Researcher: The target is a DUF4242 domain-containing protein from Mycolicibacterium, and the binder is a nanobody.

Target sequence: MSNTALGDSCYLVEWYRREVTARPLDETVAKLDSAIEAMRAEGSAVRLLVALTARSDQVLYSVFAASSPDAVRQACERAGLPVERLTAGIEISHDMRAVSQ

Starting nanobody: QVQLQESGGGLEQPGGSLRLSCATSGVTSNAFLLGWYRQAPGKQRELVATFIDGTFIIYADFVEGRFTISRDNAKNTVYLQMNGLRPEDTAVYYCHAAVFNPGGDDLDTYWGQGTQVTVSS

Co-folded model of the target and the binder:
Amino acid sequence: MSNTALGDSCYLVEWYRREVTARPLDETVAKLDSAIEAMRAEGSAVRLLVALTARSDQVLYSVFAASSPDAVRQACERAGLPVERLTAGIEISHDMRAVSQ
Amino acid sequence: QVQLQESGGGLEQPGGSLRLSCATSGVTSNAFLLGWYRQAPGKQRELVATFIDGTFIIYADFVEGRFTISRDNAKNTVYLQMNGLRPEDTAVYYCHAAVFNPGGDDLDTYWGQGTQVTVSS
């Protein structure tokens, strides 16, 4: 069951460290997904919407939907991927329900 | 093939306004990120506002409702309307795009040359 945008905000996380950006993306996503599942079992709502790399610029981007920036930081910490940059902003969304791939 | 050109920076008084423009070419609805970063002297570059996946907008906390990002697809231009300017907004503002590689989940990123915004103290 996905949470729609009305209770949640979006957060952009950026990692620049080579030990993060040089790893296969699917390994990093698996770590994040495991942390998020554990947090969901404890009652914290965090979803990973997308994760993408820009290898030439040594950056990993992830977009999360969550009720707070602390939930995002905790998911990343549990995944062994401490946040380097987190942009926690006032989101203005038109018909945000869930990110579609 | 992607090119970004900023304009509209300048000197303003506290409480003043500026509108930054970024002329884009080669950036279509495929951009994962399209927006603005800034870098003040001695600081790391930080996100100001960006479109994500063309679907929604995110603003940094320090914006506090004072800035508005917008775009005009017919003109291939992204704007940052900056109101309520403060001395701590003094920085070089960069247009930024992260664009999907065809068929993959990798990105290429592009930066403009930057435009200086100075807010007198």

Where is the site?

Modeller: It spans target strands bearing L12, V50, L52, Y61 and V63, along with helical R55 and D57 and a loop around I90. Numbering is sequential along each chain, with no antibody scheme. All structures and outcomes here are computed, and none has been checked by experiment.

Researcher: The first round makes binder mutations L33→I and T55→P. L33, in CDR1, rests against target L12 and Y61; T55, in CDR2, has no steady partner. Does the pair favour binding or disfavour it?

Modeller: Disfavours it, by prediction, so the start remains our working design. I33 keeps target Y61 but loses L12, and P55 gains nothing. Branching closer to the backbone may shorten isoleucine's reach, though proline could also be responsible.

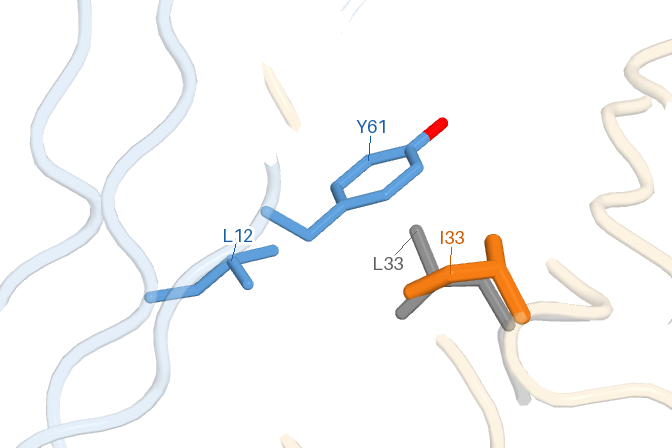
L33→I beside target L12 and Y61, with the old side chain gray, the new one orange and target residues blue. Throughout, dashed lines are the polar contacts of just the one model drawn; some don't hold up in repeat predictions, and the text doesn't count them.

Researcher: In CDR2, I57 grazes target residues 90 to 92, and Y59 leans on I92. Do I57→L and Y59→F improve binding?

Modeller: No, they are predicted to be roughly neutral and aren't kept. The pose shifts: L57 gains a backbone hydrogen bond to target I90 and contact with M96, while F59 leaves target I92. Gains and losses may cancel.

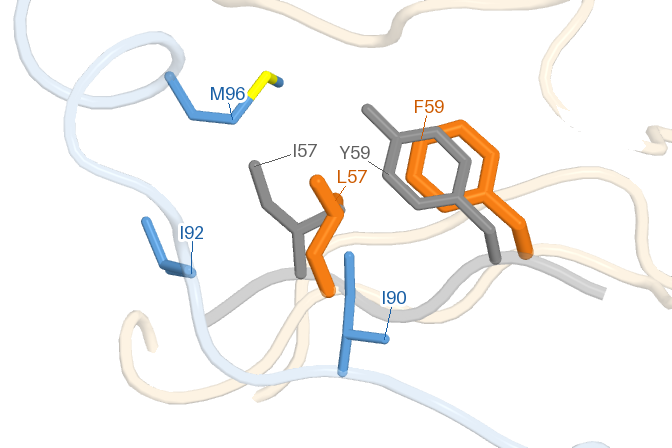
Y59→F and I57→L with target I90, I92 and M96.

Researcher: Next come L33→V, D53→R and A98→G. Beyond L33's contacts, D53 in CDR2 brushes target V99, and A98 in CDR3 brushes target Y61. Is this a stronger binder or a weaker one?

Modeller: A much weaker one in the prediction, with no reliable pose. Smaller side chains might leave a gap over target Y61, but the three effects can't be separated.

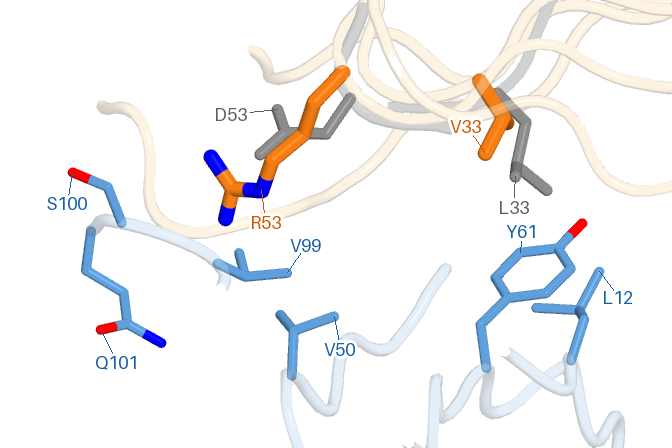
L33→V and D53→R with target residues including L12, Y61 and V99.

Researcher: Judge I52→Y with D106→S. I52, in CDR2, contacts target V63; D106, in CDR3, hydrogen-bonds to target T53 and the R55 backbone. Does binding drop?

Modeller: No, predicted binding holds steady, and the working design stays. Y52 reaches target V50 as well as V63, perhaps offsetting the hydrogen bonds that S106 gives up.

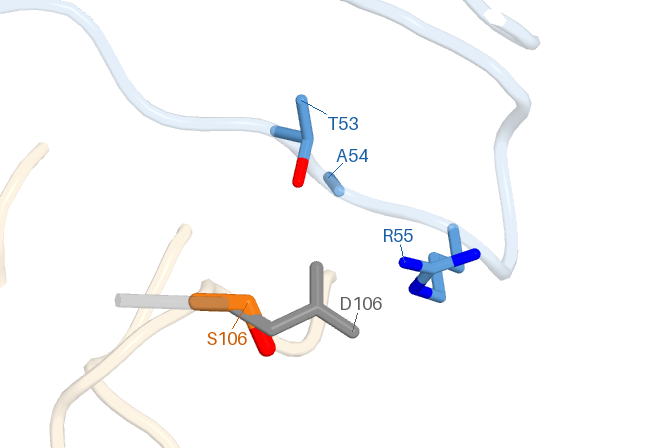
D106→S with target T53, A54 and R55.

Researcher: L33→I and A98→I change two neighbours of target Y61. Do they favour binding or disfavour it?

Modeller: They are predicted to disfavour it heavily, and no dependable pose emerges. Isoleucine may be too bulky for position 98.

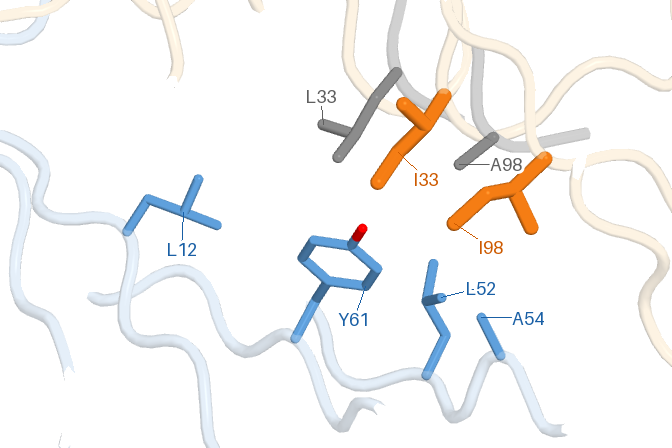
L33→I and A98→I with target L12, L52, A54 and Y61.

Researcher: L107, in CDR3, nestles against target L52, T53, A54 and Y61, pairing backbones with T53. Does L107→Y with L33→I improve binding?

Modeller: No, predicted binding is far worse, and the placement is uncertain. Both leucines touch target Y61, so replacing them together may disrupt one shared hydrophobic patch.

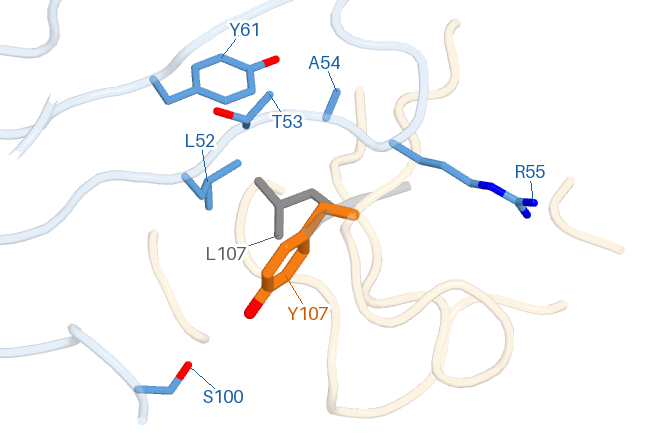
L107→Y with target residues including L52, T53, A54 and Y61.

Researcher: I58, in CDR2, touches target C10, Y11 and G89; F100, in CDR3, touches target L52. Do I58→R and F100→I give a stronger binder or a weaker one?

Modeller: Neither; modelled binding is equivalent, so they aren't adopted. In a shifted pose, I100 retains target L52, while R58 forms a salt bridge with target E14 and a hydrogen bond with T87. Repulsion from target R85, and the lost bond between binder Y37 and target E14, may cancel the benefit.

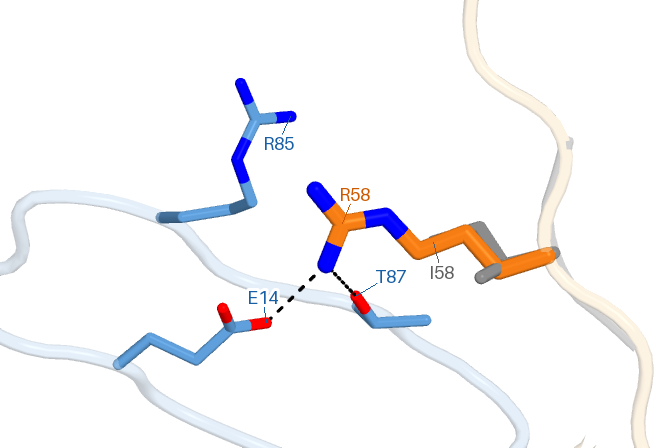
I58→R with target E14, R85 and T87.

Researcher: Judge D53→T with L107→Y, replacing the aspartate near target V99 and the leucine paired with target T53. Does binding drop?

Modeller: Yes, it is predicted to drop. The new threonine has no steady contact, and Y107 keeps only target L52, losing the backbone bond. The ring probably fits poorly in leucine's space.

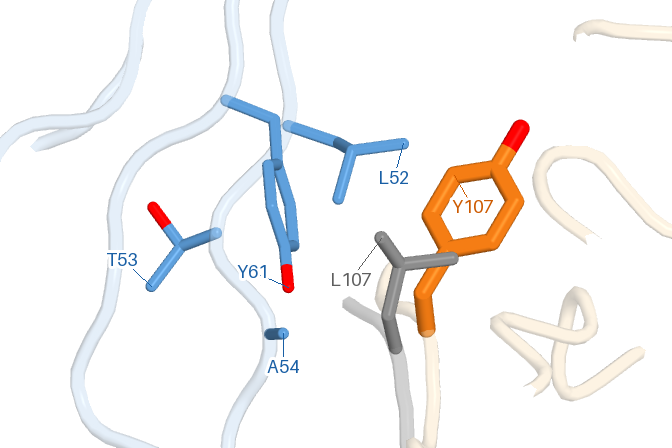
L107→Y with target L52, T53, A54 and Y61.

Researcher: F32, in CDR1, covers target V50, L52, Y61 and V63. In CDR3, T109 hydrogen-bonds to target D57, and D106 to target T53 and R55. Do F32→I, D106→Q and T109→K favour binding or disfavour it?

Modeller: Disfavour it strongly, the prediction says, leaving no trustworthy pose. Losing a broad aromatic contact while disturbing the polar ones may be too much at once.

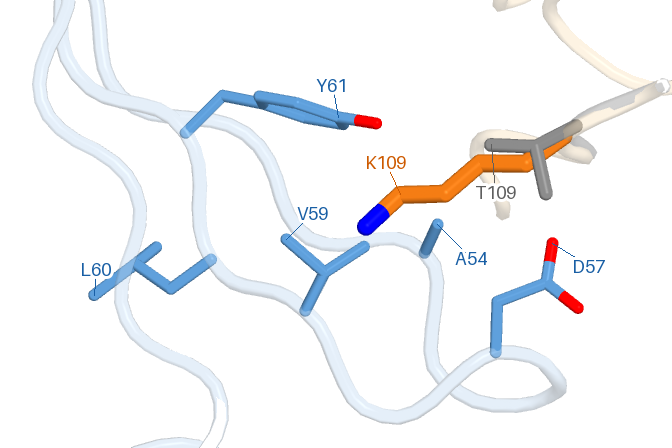
T109→K with target residues including A54, D57 and Y61.

Researcher: Do I58→P and L107→E improve binding? The originals lie against the target's C10 and L52 regions, respectively.

Modeller: No, computed binding is much worse, without a settled pose. Burying glutamate among hydrophobic residues is probably costly, and proline may distort CDR2.

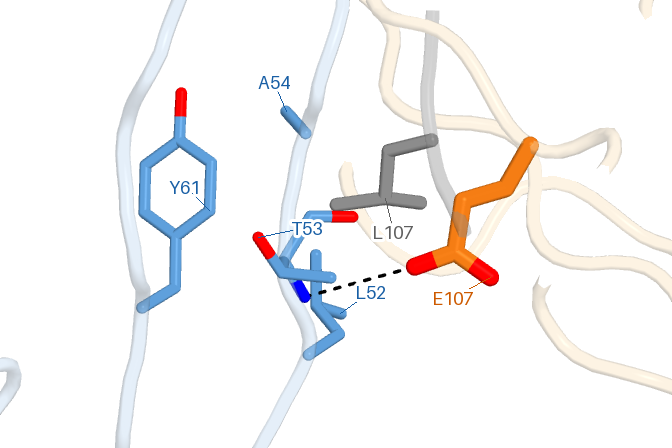
L107→E with target L52, T53, A54 and Y61.

Researcher: L33→F and L107→T replace both leucines touching target Y61. Stronger or weaker?

Modeller: Far weaker, as modelled. There are no reliable contacts to inspect, but phenylalanine might crowd one spot while threonine underfills the other.

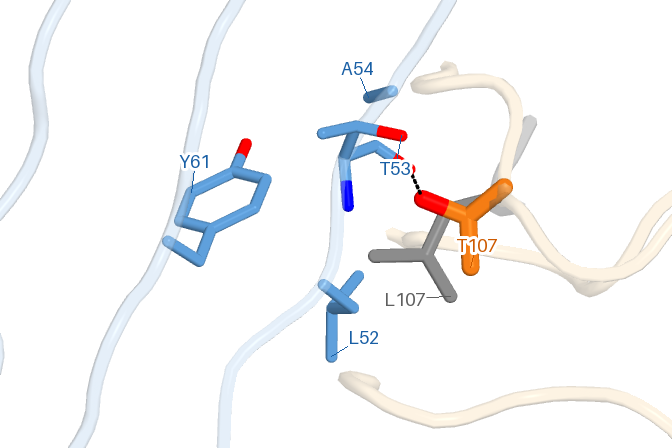
L107→T with target L52, T53, A54 and Y61.

Researcher: Judge F56→M, F100→V and T109→Y. F56, in CDR2, contacts target C10, S93 and M96; the others meet target L52 and D57. Does binding drop?

Modeller: Yes, predicted binding drops sharply, with no convincing pose. Tyrosine may be unable to reproduce threonine's close hydrogen bonding to target D57.

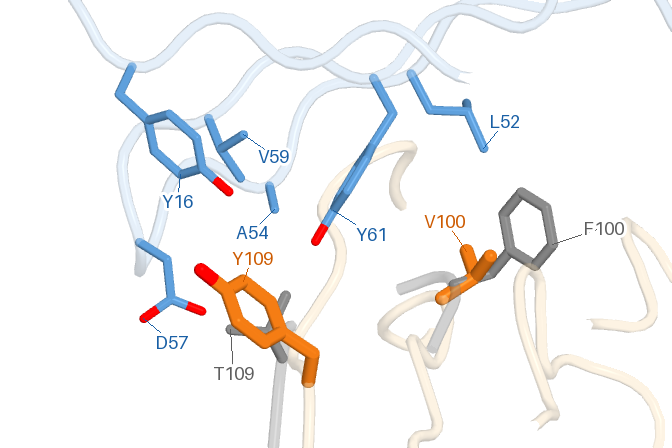
T109→Y and F100→V with target residues including L52, D57 and Y61.

Researcher: Y59 rests on target I92, and D106 bonds to target T53 and R55. Do Y59→W and D106→Y favour binding or disfavour it?

Modeller: Disfavour it, by prediction. W59 moves to target I90, and Y106 lies against target R55 without aspartate's hydrogen bonds. New bonds form nearby, so the contacts don't fully explain the decline.

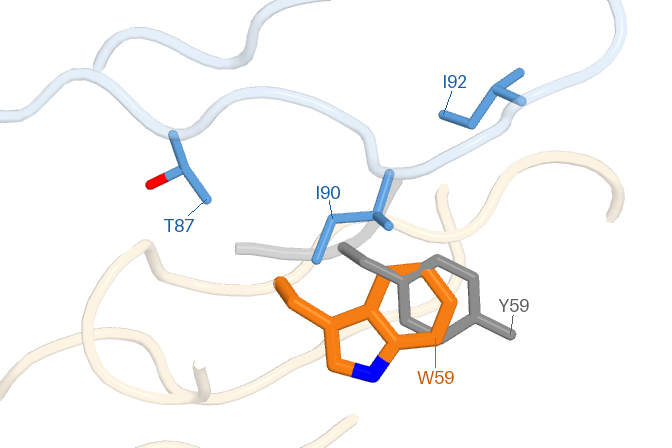
Y59→W with target T87, I90 and I92.

Researcher: D106→T and T109→M replace hydrogen-bond partners of target T53, R55 and D57. Do they improve binding?

Modeller: No, they are expected to worsen it. T106 only skims the target, and M109 settles against target A54 and V59. Binder D108 gains a salt bridge to target R55, apparently too little to replace the lost bonds.

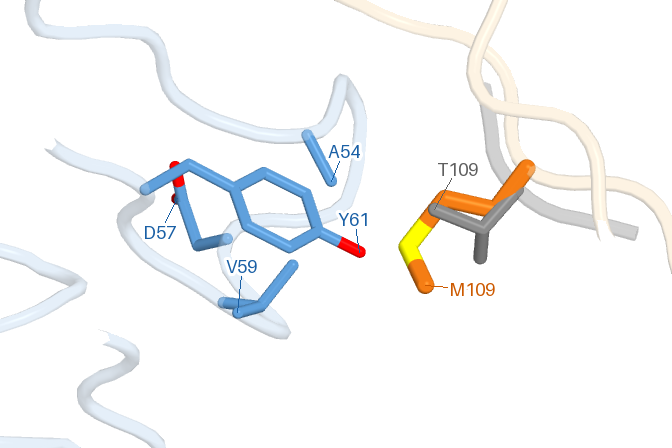
T109→M with target A54, D57, V59 and Y61.

Researcher: Consider T55→L, Y59→W and T109→K. T55 lacks a steady partner, Y59 meets target I92, and T109 bonds to target D57. Stronger or weaker?

Modeller: Much weaker in the prediction, with the pose unresolved. Lysine's charge complements aspartate, but its length may not suit this spot.

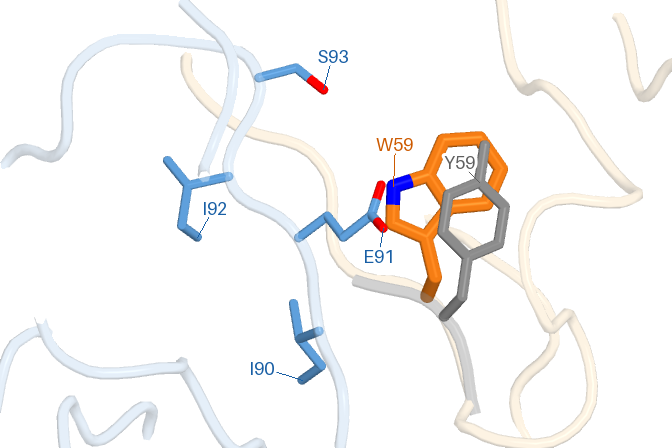
Y59→W with target I90, E91, I92 and S93.

Researcher: Judge F56→M with D106→E. F56 touches target C10, S93 and M96, while D106 bonds to target T53 and R55. Does binding drop?

Modeller: No, predicted binding climbs, and this becomes the working design. M56 keeps target C10, E106 forms a salt bridge with target R55, and T109 adds a hydrogen bond to target S56. Glutamate's extra reach plausibly helps, though neither mutation appears alone.

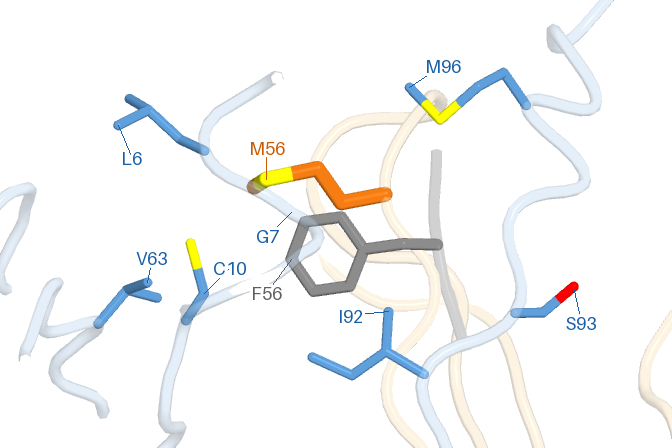
F56→M with target residues including C10, S93 and M96.

Researcher: In that design, D53 and CDR3's G104 have no steady contacts, and T55 grazes target R97. Do D53→F, T55→V and G104→T favour binding or disfavour it?

Modeller: Favour it, as modelled, and all three carry forward. The pose shifts, F53 meets target V50, and L107 regains its packing against target T53. V55 touches only lightly, and T104 has no steady partner. Covering more hydrophobic surface may explain the gain.

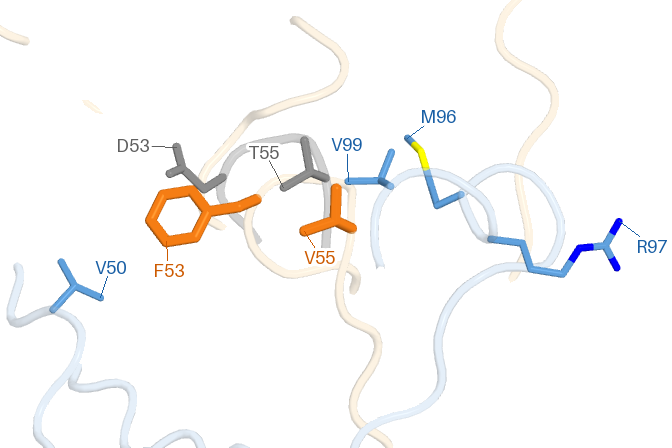
T55→V and D53→F with target V50, M96, R97 and V99.

Researcher: I57 now pairs backbones with target E91, H96 in CDR3 brushes target D57 and Y61, and F100 rests on target L52. Do I57→N, H96→M and F100→V improve binding?

Modeller: No, the prediction is roughly neutral, and they aren't kept. All three new residues make only glancing contact, which doesn't explain why the cost is so small.

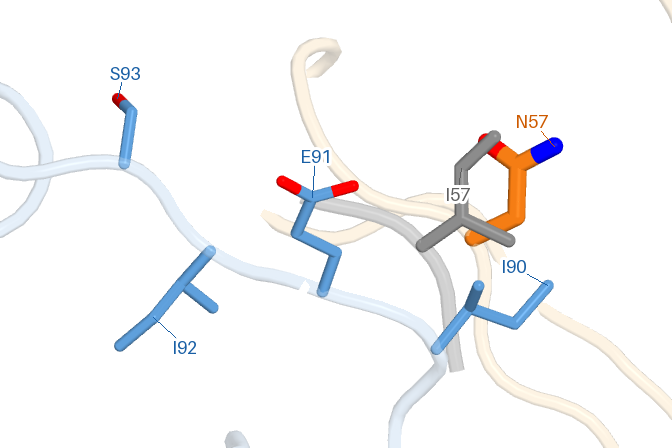
I57→N with target I90, E91, I92 and S93.

Researcher: I58 now contacts target L12, T87 and G89, while D105 in CDR3 grazes target L52. Do I58→A and D105→N give a stronger binder or a weaker one?

Modeller: A stronger one, by prediction, and both are kept. A58 retains target T87, and N105 still grazes target L52. Binder L33 and I52 gain contact with target L12, and binder F51 with target I92. The smaller alanine may let its neighbours settle closer.

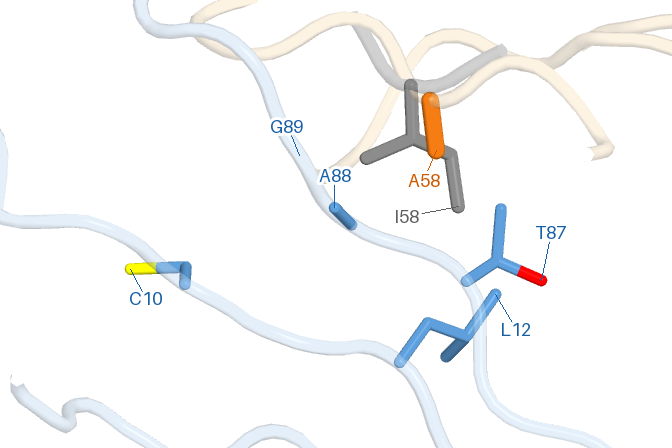
I58→A with target C10, L12, T87, A88 and G89.

Researcher: Which design is best overall?

Modeller: The one carrying D53→F, T55→V, F56→M, I58→A, G104→T, D105→N and D106→E. It is predicted to bind far better than the start, with a confidently modelled interface.

Final sequence: QVQLQESGGGLEQPGGSLRLSCATSGVTSNAFLLGWYRQAPGKQRELVATFIFGVMIAYADFVEGRFTISRDNAKNTVYLQMNGLRPEDTAVYYCHAAVFNPGTNELDTYWGQGTQVTVSS

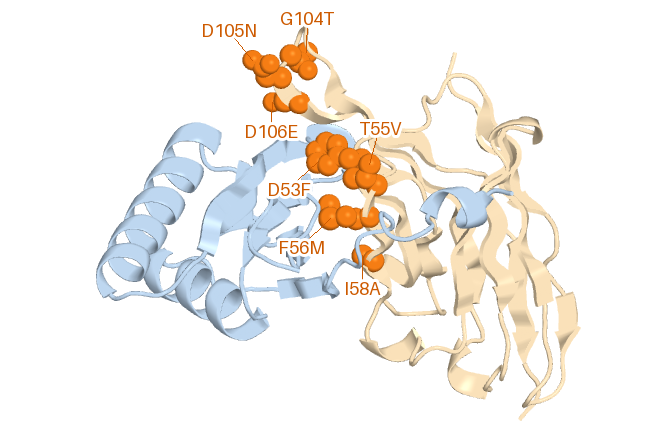
The final complex, with the target pale blue, the binder pale orange and side chains that differ from the start as orange spheres.

Researcher: What does this target want from a binder?

Modeller: The predictions favour a closely fitted hydrophobic centre, with binder F32, L33 and L107 around target Y61. Beside it, they favour glutamate at 106 for target R55 and a small hydrogen-bonding threonine at 109 for target S56 and D57. In CDR2, they favour an aromatic at 53 over target V50, a small residue at 58, and backbone pairing from 55 and 57 to target I92 and I90.

They argue against replacing binder L33, L107 or T109: every variant doing so fares worse, including those with bulk or charge at 107 or long side chains at 109. Because the mutations always come in groups, each single-position preference remains an inference.